# Nanobody mutations against a bacterial DUF4911 domain-containing protein

Target, a bacterial DUF4911 domain-containing protein: MANINDLVLVYLDHKPAFYARIDDITPDIKKGWYQVELLVLTLPPQTLVWILEEAHIRGEEFTMGGRPVRLVPVPPKPQPKPESPGPEGKGKVIPLRKT

Starting nanobody, numbered sequentially rather than by an antibody scheme: EVQLLESGGGEVQPGGSLRLSCAASGFTISLIVMHWYRQAPGKQREWVSTIYVDGGTDYASSVKGRFTISRDNAKNTLYLQMSSLRAEDTAVYYCAKLDPARLGSDDFDYWGQGTLVTVKP

The two are predicted to dock like this:
Amino acid sequence: MANINDLVLVYLDHKPAFYARIDDITPDIKKGWYQVELLVLTLPPQTLVWILEEAHIRGEEFTMGGRPVRLVPVPPKPQPKPESPGPEGKGKVIPLRKT
Amino acid sequence: EVQLLESGGGEVQPGGSLRLSCAASGFTISLIVMHWYRQAPGKQREWVSTIYVDGGTDYASSVKGRFTISRDNAKNTLYLQMSSLRAEDTAVYYCAKLDPARLGSDDFDYWGQGTLVTVKP
């Protein structure tokens, strides 16, 4: 799910075209649509605003001028997996440690 | 300011080779998709090739197997290696940078002045 301050890779024609950061998401006057402010991470960067549905912001494909476009979140840095597999999962208590 | 300067064009015999260069300034070419286009006299502009941010490439069917797009990120320069040239490849060749603000239109943000390739009959 893309959020404000997230980095996305923008795909055009199912190929990676540029990176951008989402700087703002505000409701558009058209219900169900949002003004999405993107900082395109070229050098120097450029700001643009796209009007998108929530599903597009979540990563569903849309078209611009008949060309497929998709916002793909850049994955966050992997967190160490907390769990042991112990699988436990059972029962143990950890908390938060909260038990 | 974005500038694109093509060079390397000239006259060549059929079956010959040329390498075109596009020196870019005002932006970093590895951070955005880049294209080559060409326009023969009296014809509409035709897409030739694209290189994507991840280094992937695509080609028009008329040039696939004969042309290779590449870039040198340290020199901020895009290339088009052309081989097995034919008379129908005669055109002015342009490099182009995608303008994300115009995505969905037919316009490209920035074009070079072009370099002429003439394949002699």

All structures and binding effects here are computed predictions, not measurements.

## 1. Y52W

Binder Y52, in CDR2, rests against target K15 and P16. The Y52W variant's predicted affinity is higher than that of the starting design. The tryptophan keeps those contacts and also reaches target L12 and A17, probably because its larger ring covers more nonpolar surface. This variant becomes the template, the best design so far, on which the next trial builds.

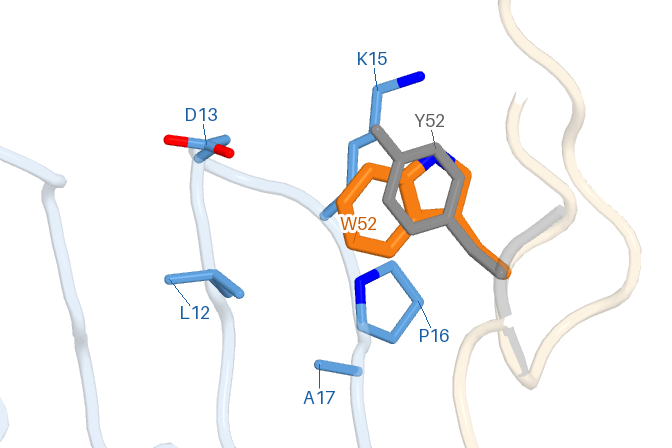
Y52W, with the old side chain in gray, the new one in orange, and target L12, D13, K15, P16 and A17 in blue. These views use one predicted model apiece and draw its polar contacts as dashes; a bond that most other predictions lack is treated as absent in the text.

## 2. I32Y

In CDR1, binder I32 lies against target loop residue T42. Taken on its own, I32Y is predicted to disfavor binding strongly. The tyrosine hydrogen-bonds to target T42 and the backbone of P44, but binder V33 loses its backbone hydrogen bond to target A17, and binder V53 and L98 leave target P16 and F18, respectively. The bulky ring may gain its loop contacts at the expense of the fit along the strand. The template keeps I32.

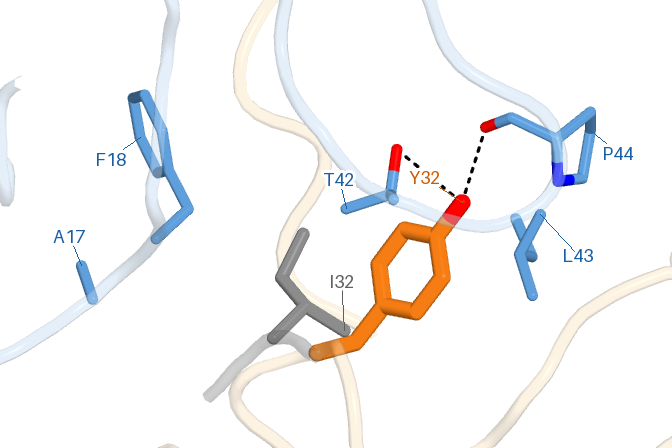
I32Y beside target A17, F18, T42, L43 and P44.

## 3. D54F, G56E and L103F

In the binder's CDR2, D54 touches target P16, while G56 has no steady partner. In CDR3, L103 sits among target L12, F18, W50 and M64. For D54F, G56E and L103F together, the model expects binding to rise.

F54 covers target L9, P16 and Y19, E56 forms a salt bridge with target K15, and F103 adds target V69 to the leucine's contacts. Binder F108 also settles against target L12 and M64. Better hydrophobic packing and charge pairing plausibly outweigh the loss of backbone hydrogen bonds at binder V33 and V53, though this trial cannot divide the credit. All three mutations enter the template.

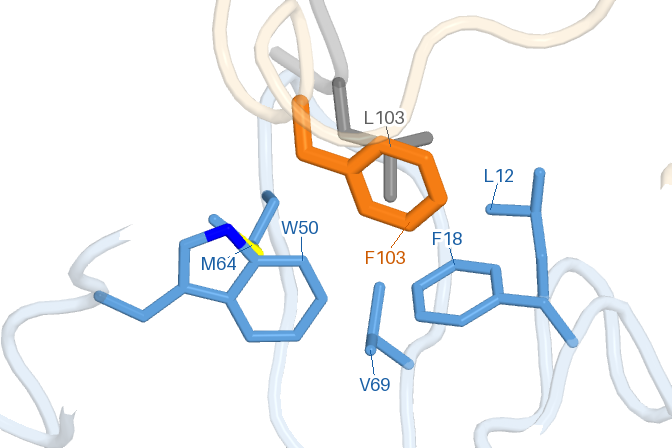
L103F among target L12, F18, W50, M64 and V69.

## 4. V53L

Binder V53, in CDR2, now touches only target A17. In the V53L variant, the modelled association with the target is stronger than in the template. The leucine lies along target P16, A17, F18 and Y19 and restores the backbone hydrogen bond to P16, while binder L98 gains contact with F18. The longer side chain probably seats CDR2 better against this strand. L53 is carried forward.

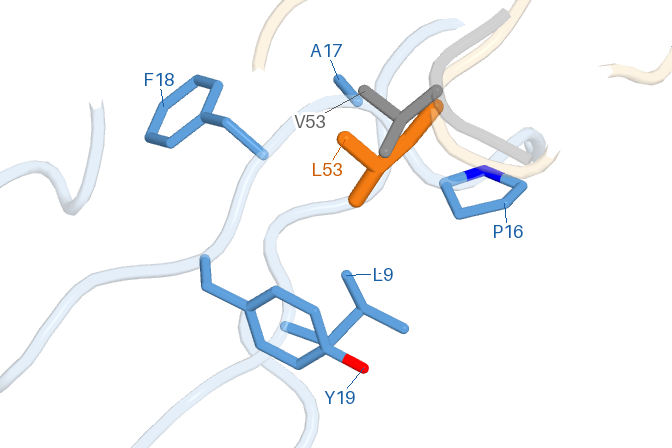
V53L with target L9 and P16 to Y19.

## 5. D58E

Binder D58, in CDR2, forms a salt bridge with target K15. If D58E is tested, it is expected to come out about level with the template. Glutamate makes the same bridge, which suggests that either length of acidic side chain can reach the flexible lysine. The template keeps D58.

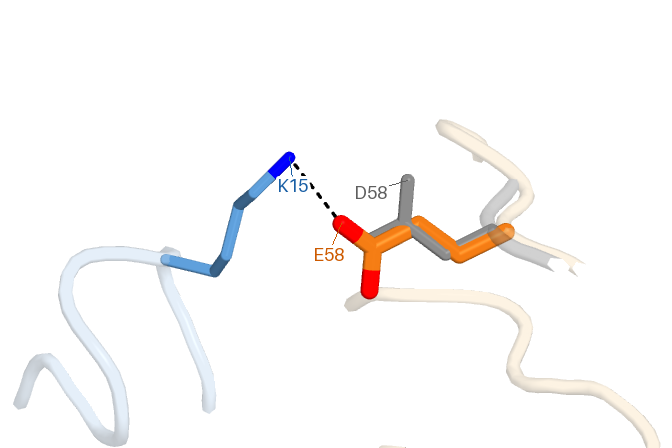
D58E next to target K15.

## 6. F103R

Binder F103 occupies the hydrophobic patch formed by target L12, F18, W50, M64 and V69. The F103R variant's computed affinity is far lower than the template's. The model cannot place this binder reliably, so no new contacts can be assigned. A likely cause is the cost of burying a charge among nonpolar side chains. F103 stays.

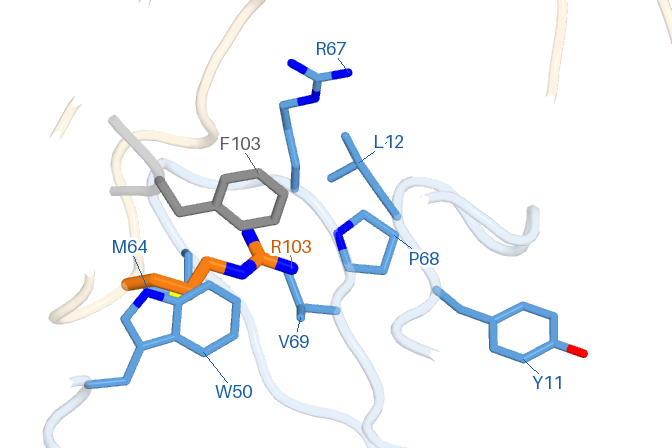
F103R laid onto the template's pose, near target L12, W50, M64, R67 and V69.

## 7. L31N, V33I and G104N

In the binder's CDR1, L31 leans on target T42 and L43, and V33 on target A17. Binder G104, in CDR3, only grazes target M64 and G65. Taken together, L31N, V33I and G104N are predicted to disfavor binding strongly.

N31 makes only faint contact with target F18 and the L41 to L43 loop, I33 still meets target A17, and N104 skims target M64. Lost nonpolar packing at position 31 is a plausible cause, but the other mutations may contribute. None is kept.

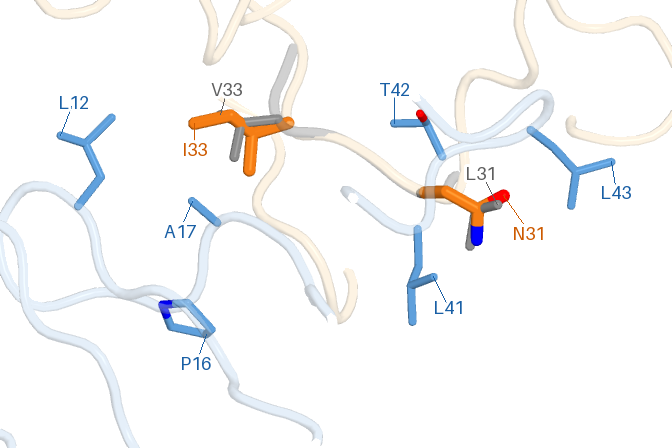
L31N and V33I with target A17, L41, T42 and L43 among the surrounding residues.

## 8. F103Y

F103Y adds a hydroxyl to the binder ring that contacts target L12, F18, W50, M64 and V69. For this mutation, the model expects binding to fall sharply. The tyrosine picks up target R67 but loses F18 and W50, and binder F108 comes away from target L12, M64 and G65. The hydroxyl may be hard to bury, shifting the ring and disturbing the rest of CDR3. The template is unchanged.

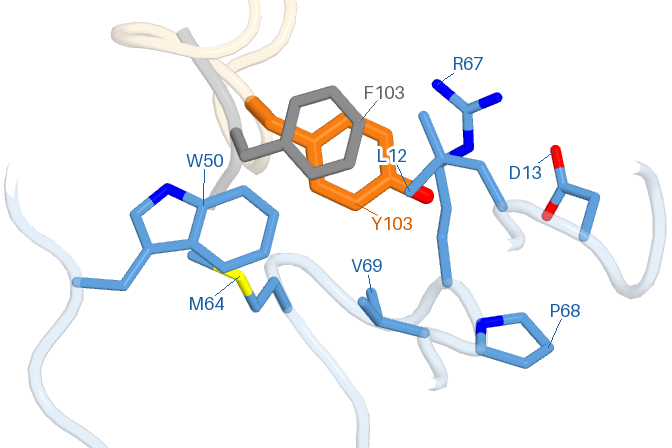
F103Y near target L12, W50, M64, R67 and V69.

## 9. W52Y, F54D and A101S

W52Y and F54D restore starting residues in CDR2, and A101S adds a hydroxyl in CDR3. In the template, W52 contacts target L12 and K15, F54 covers target L9, P16 and Y19, and A101 brushes target Q46 and L48. In this variant, predicted binding is weaker than in the template.

Y52 retains only target K15, D54 hardly reaches target P16, and binder D58 loses its salt bridge. S101 is as peripheral as the alanine, so reduced CDR2 packing is the likelier explanation, although no mutation is isolated. The template stands.

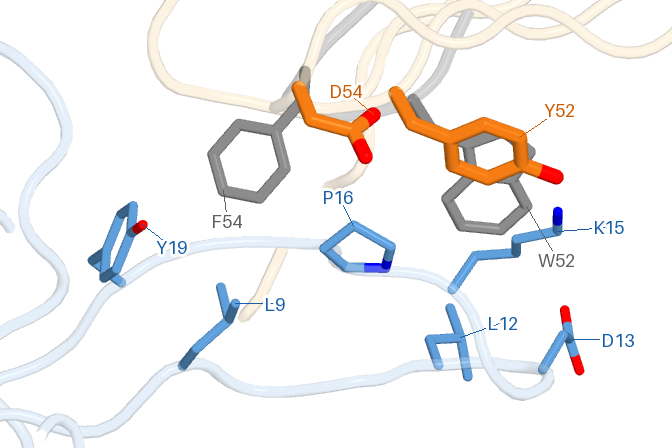
W52Y and F54D beside target L9, L12, K15, P16 and Y19.

## 10. D99A

Binder D99, in CDR3, has only marginal contact with target Q46. If D99A is tested, it is expected to finish far behind the template. The prediction yields no dependable arrangement of the complex, which so slight a contact does not explain. The aspartate might instead help shape CDR3. D99 is retained.

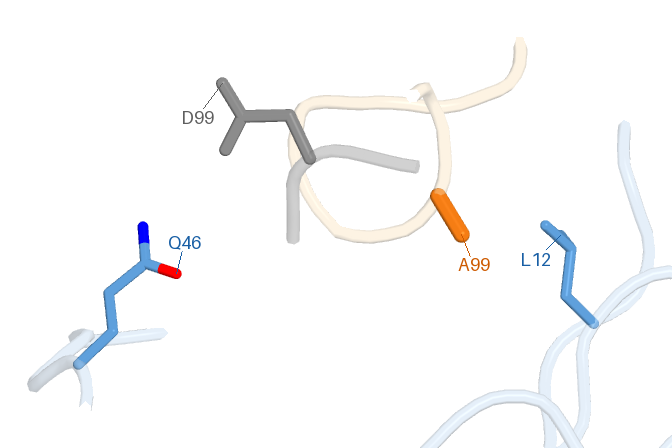
D99A laid onto the template's pose, with target L12 and Q46.

## 11. L53Y

Binder L53 runs along target P16 to Y19 and shares a backbone hydrogen bond with P16. The L53Y variant's predicted affinity is about the same as the template's. Tyrosine preserves both the bond and the packing without finding new partners, so leucine seems already large enough to cover this surface. The template keeps L53.

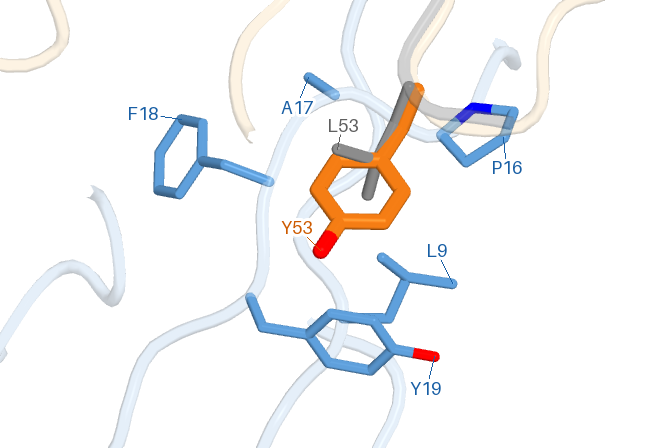
L53Y alongside target L9 and P16 to Y19.

## 12. L31F

Binder L31 rests on target T42 and L43. On its own, L31F appears roughly binding-neutral in the model. The phenylalanine keeps target L43 and gives up T42, while binder T28 gains packing against L43. These changes may offset each other, leaving the target loop with a comparable nonpolar partner. L31 stays.

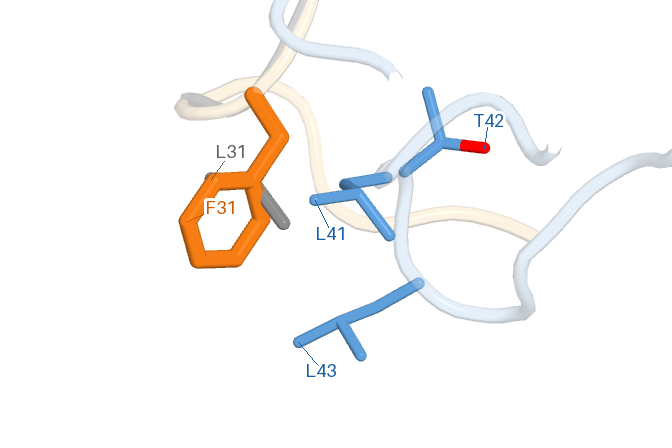
L31F by target L41, T42 and L43.

## 13. F103L

F103L puts the starting leucine back where binder F103 meets target L12, F18, W50, M64 and V69. For this reversal, the model expects binding to fall. Leucine misses target F18 and V69, and binder F108 loses its hold on target L12, M64 and G65.

This isolates one mutation from trial 3 and supports a contribution from F103 itself. Its ring probably fills the patch more completely and helps position F108. The template keeps F103.

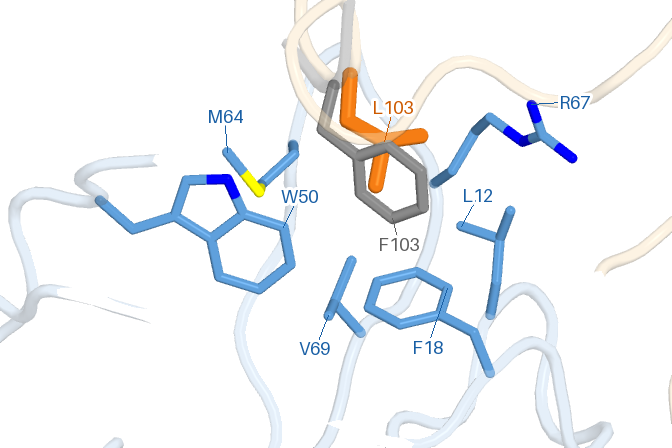
F103L among target L12, F18, W50, M64, R67 and V69.

## 14. V33Y, L53W and P100L

These mutations enlarge a side chain in each CDR. Binder V33 touches target A17, L53 follows target P16 to Y19, and P100 sits against target F18 and V40. In the combined variant, modelled binding is much weaker than in the template.

No trustworthy placement emerges, so contacts cannot identify the cause. Crowding along the target strand is one possibility, and loss of proline's restraint on CDR3 is another. None of the mutations is carried forward.

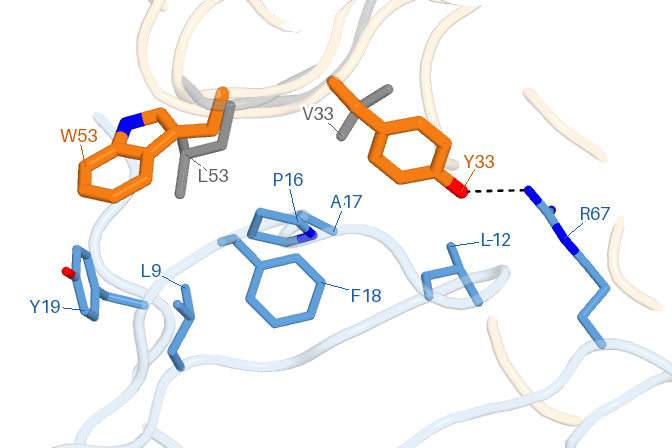
L53W and V33Y with target L9, L12 and P16 to Y19.

## 15. W52Y, F54D and F103L

Here three binder positions revert to their starting residues. W52 lies on target L12 and K15, F54 on target L9, P16 and Y19, and F103 in the patch around target W50. If this combination is tested, it is predicted to come out far behind the template.

Y52 touches target K15 and P16 and hydrogen-bonds to D13, D54 meets only target P16, and L103 keeps only target W50 and M64. Binder F108 also disengages. Hydrogen bonds appear from the backbones of binder V33 and P100 to target A17 and W50, respectively, but apparently cannot replace the lost hydrophobic packing. The template is unchanged.

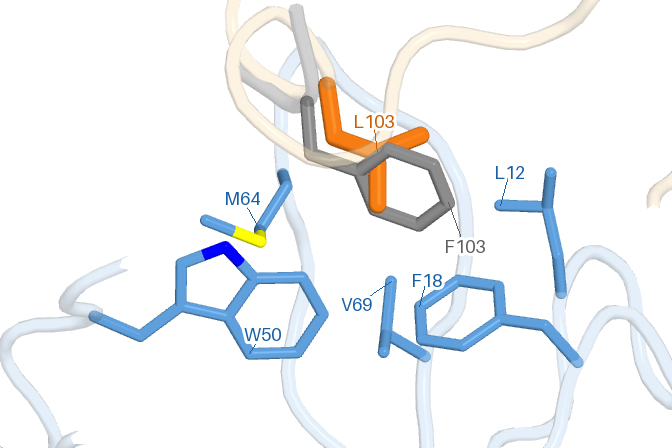
F103L with target L12, F18, W50, M64 and V69.

## 16. T28V, G104E and F108V

Binder T28, in CDR1, makes a backbone hydrogen bond with target L43. In the binder's CDR3, G104 skims target M64 and G65, and F108 spans target L12, M64, G65 and R67. With T28V, G104E and F108V, computed affinity is lower than the template's.

V28 keeps the bond and adds packing on target L43, E104 just reaches target R67, and V108 has no lasting contact. Removal of the F108 ring is a reasonable explanation, though it is not tested alone. These mutations are dropped.

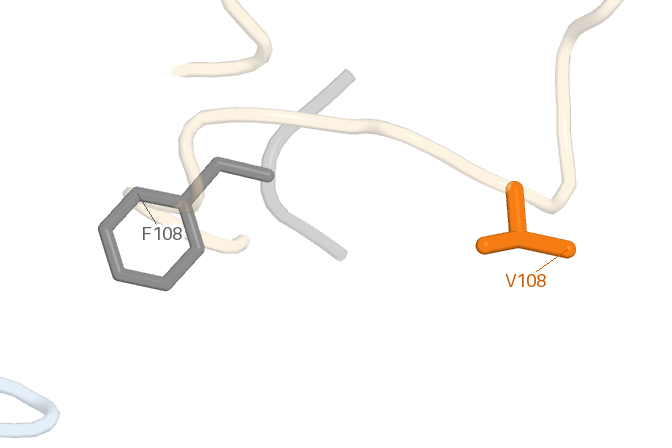
F108V, with the template laid onto the variant's pose and no target residue near enough to draw.

## 17. G26I

Binder G26, in CDR1, makes only glancing contact with target L43 and P44. Taken alone, G26I is predicted to leave binding about the same. Isoleucine engages those residues no more closely, probably because the position lies at the rim of the interface. The template keeps G26.

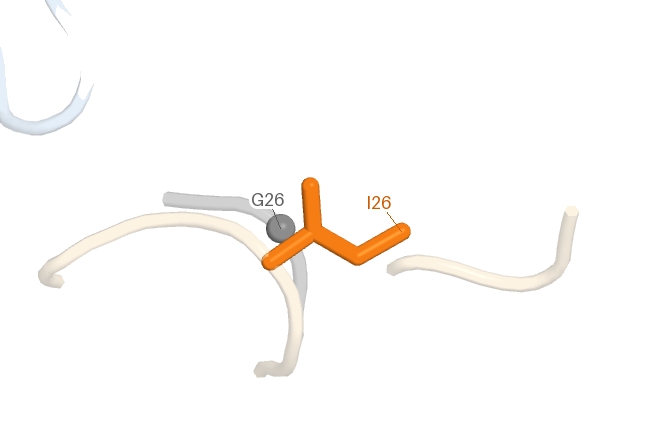
G26I, with no target residue close enough to be shown.

## The best design and what the target favors

The best design comes from trial 4 and carries Y52W, V53L, D54F, G56E and L103F. It is predicted to bind far better than the starting nanobody, and its interface is modelled with confidence.

Final sequence: EVQLLESGGGEVQPGGSLRLSCAASGFTISLIVMHWYRQAPGKQREWVSTIWLFGETDYASSVKGRFTISRDNAKNTLYLQMSSLRAEDTAVYYCAKLDPARFGSDDFDYWGQGTLVTVKP

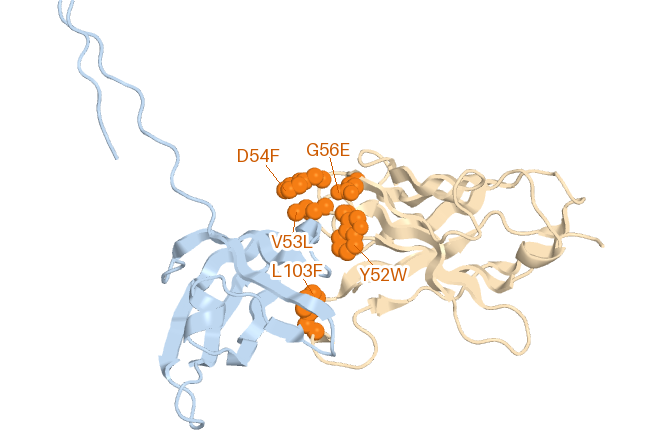
The final complex, with the target in pale blue, the binder in pale orange and side chains that differ from the start as orange spheres.

The predictions favor broad hydrophobic coverage of the target's strands. The clearest preference is at binder position 103, where phenylalanine fills the patch of target L12, F18, W50, M64 and V69. Leucine does worse there, and tyrosine and arginine far worse. Binder L98, P100 and F108 complete this nonpolar CDR3 surface.

In CDR2, the predictions favor tryptophan at 52, against target L12 and K15, and leucine or tyrosine at 53, along target P16 to Y19. Binder F54 extends the packing and E56 pairs with target K15, although both are supported only by combined mutations. Either aspartate or glutamate at 58 pairs with the same lysine.

In CDR1, the modelled interface uses the backbone of T28 to bond with target L43, leucine or phenylalanine at 31 to cover that residue, and the aliphatic I32 and V33 to meet target F18, T42 and A17.

The predictions argue against tyrosine at binder position 32 and alanine at 99, even though D99 scarcely meets the target. Less directly, they caution against a polar residue at 31, a small one at 108, and enlarging 33, 53 and 100 together. In these models, extra hydrogen bonds do not make up for lost hydrophobic packing.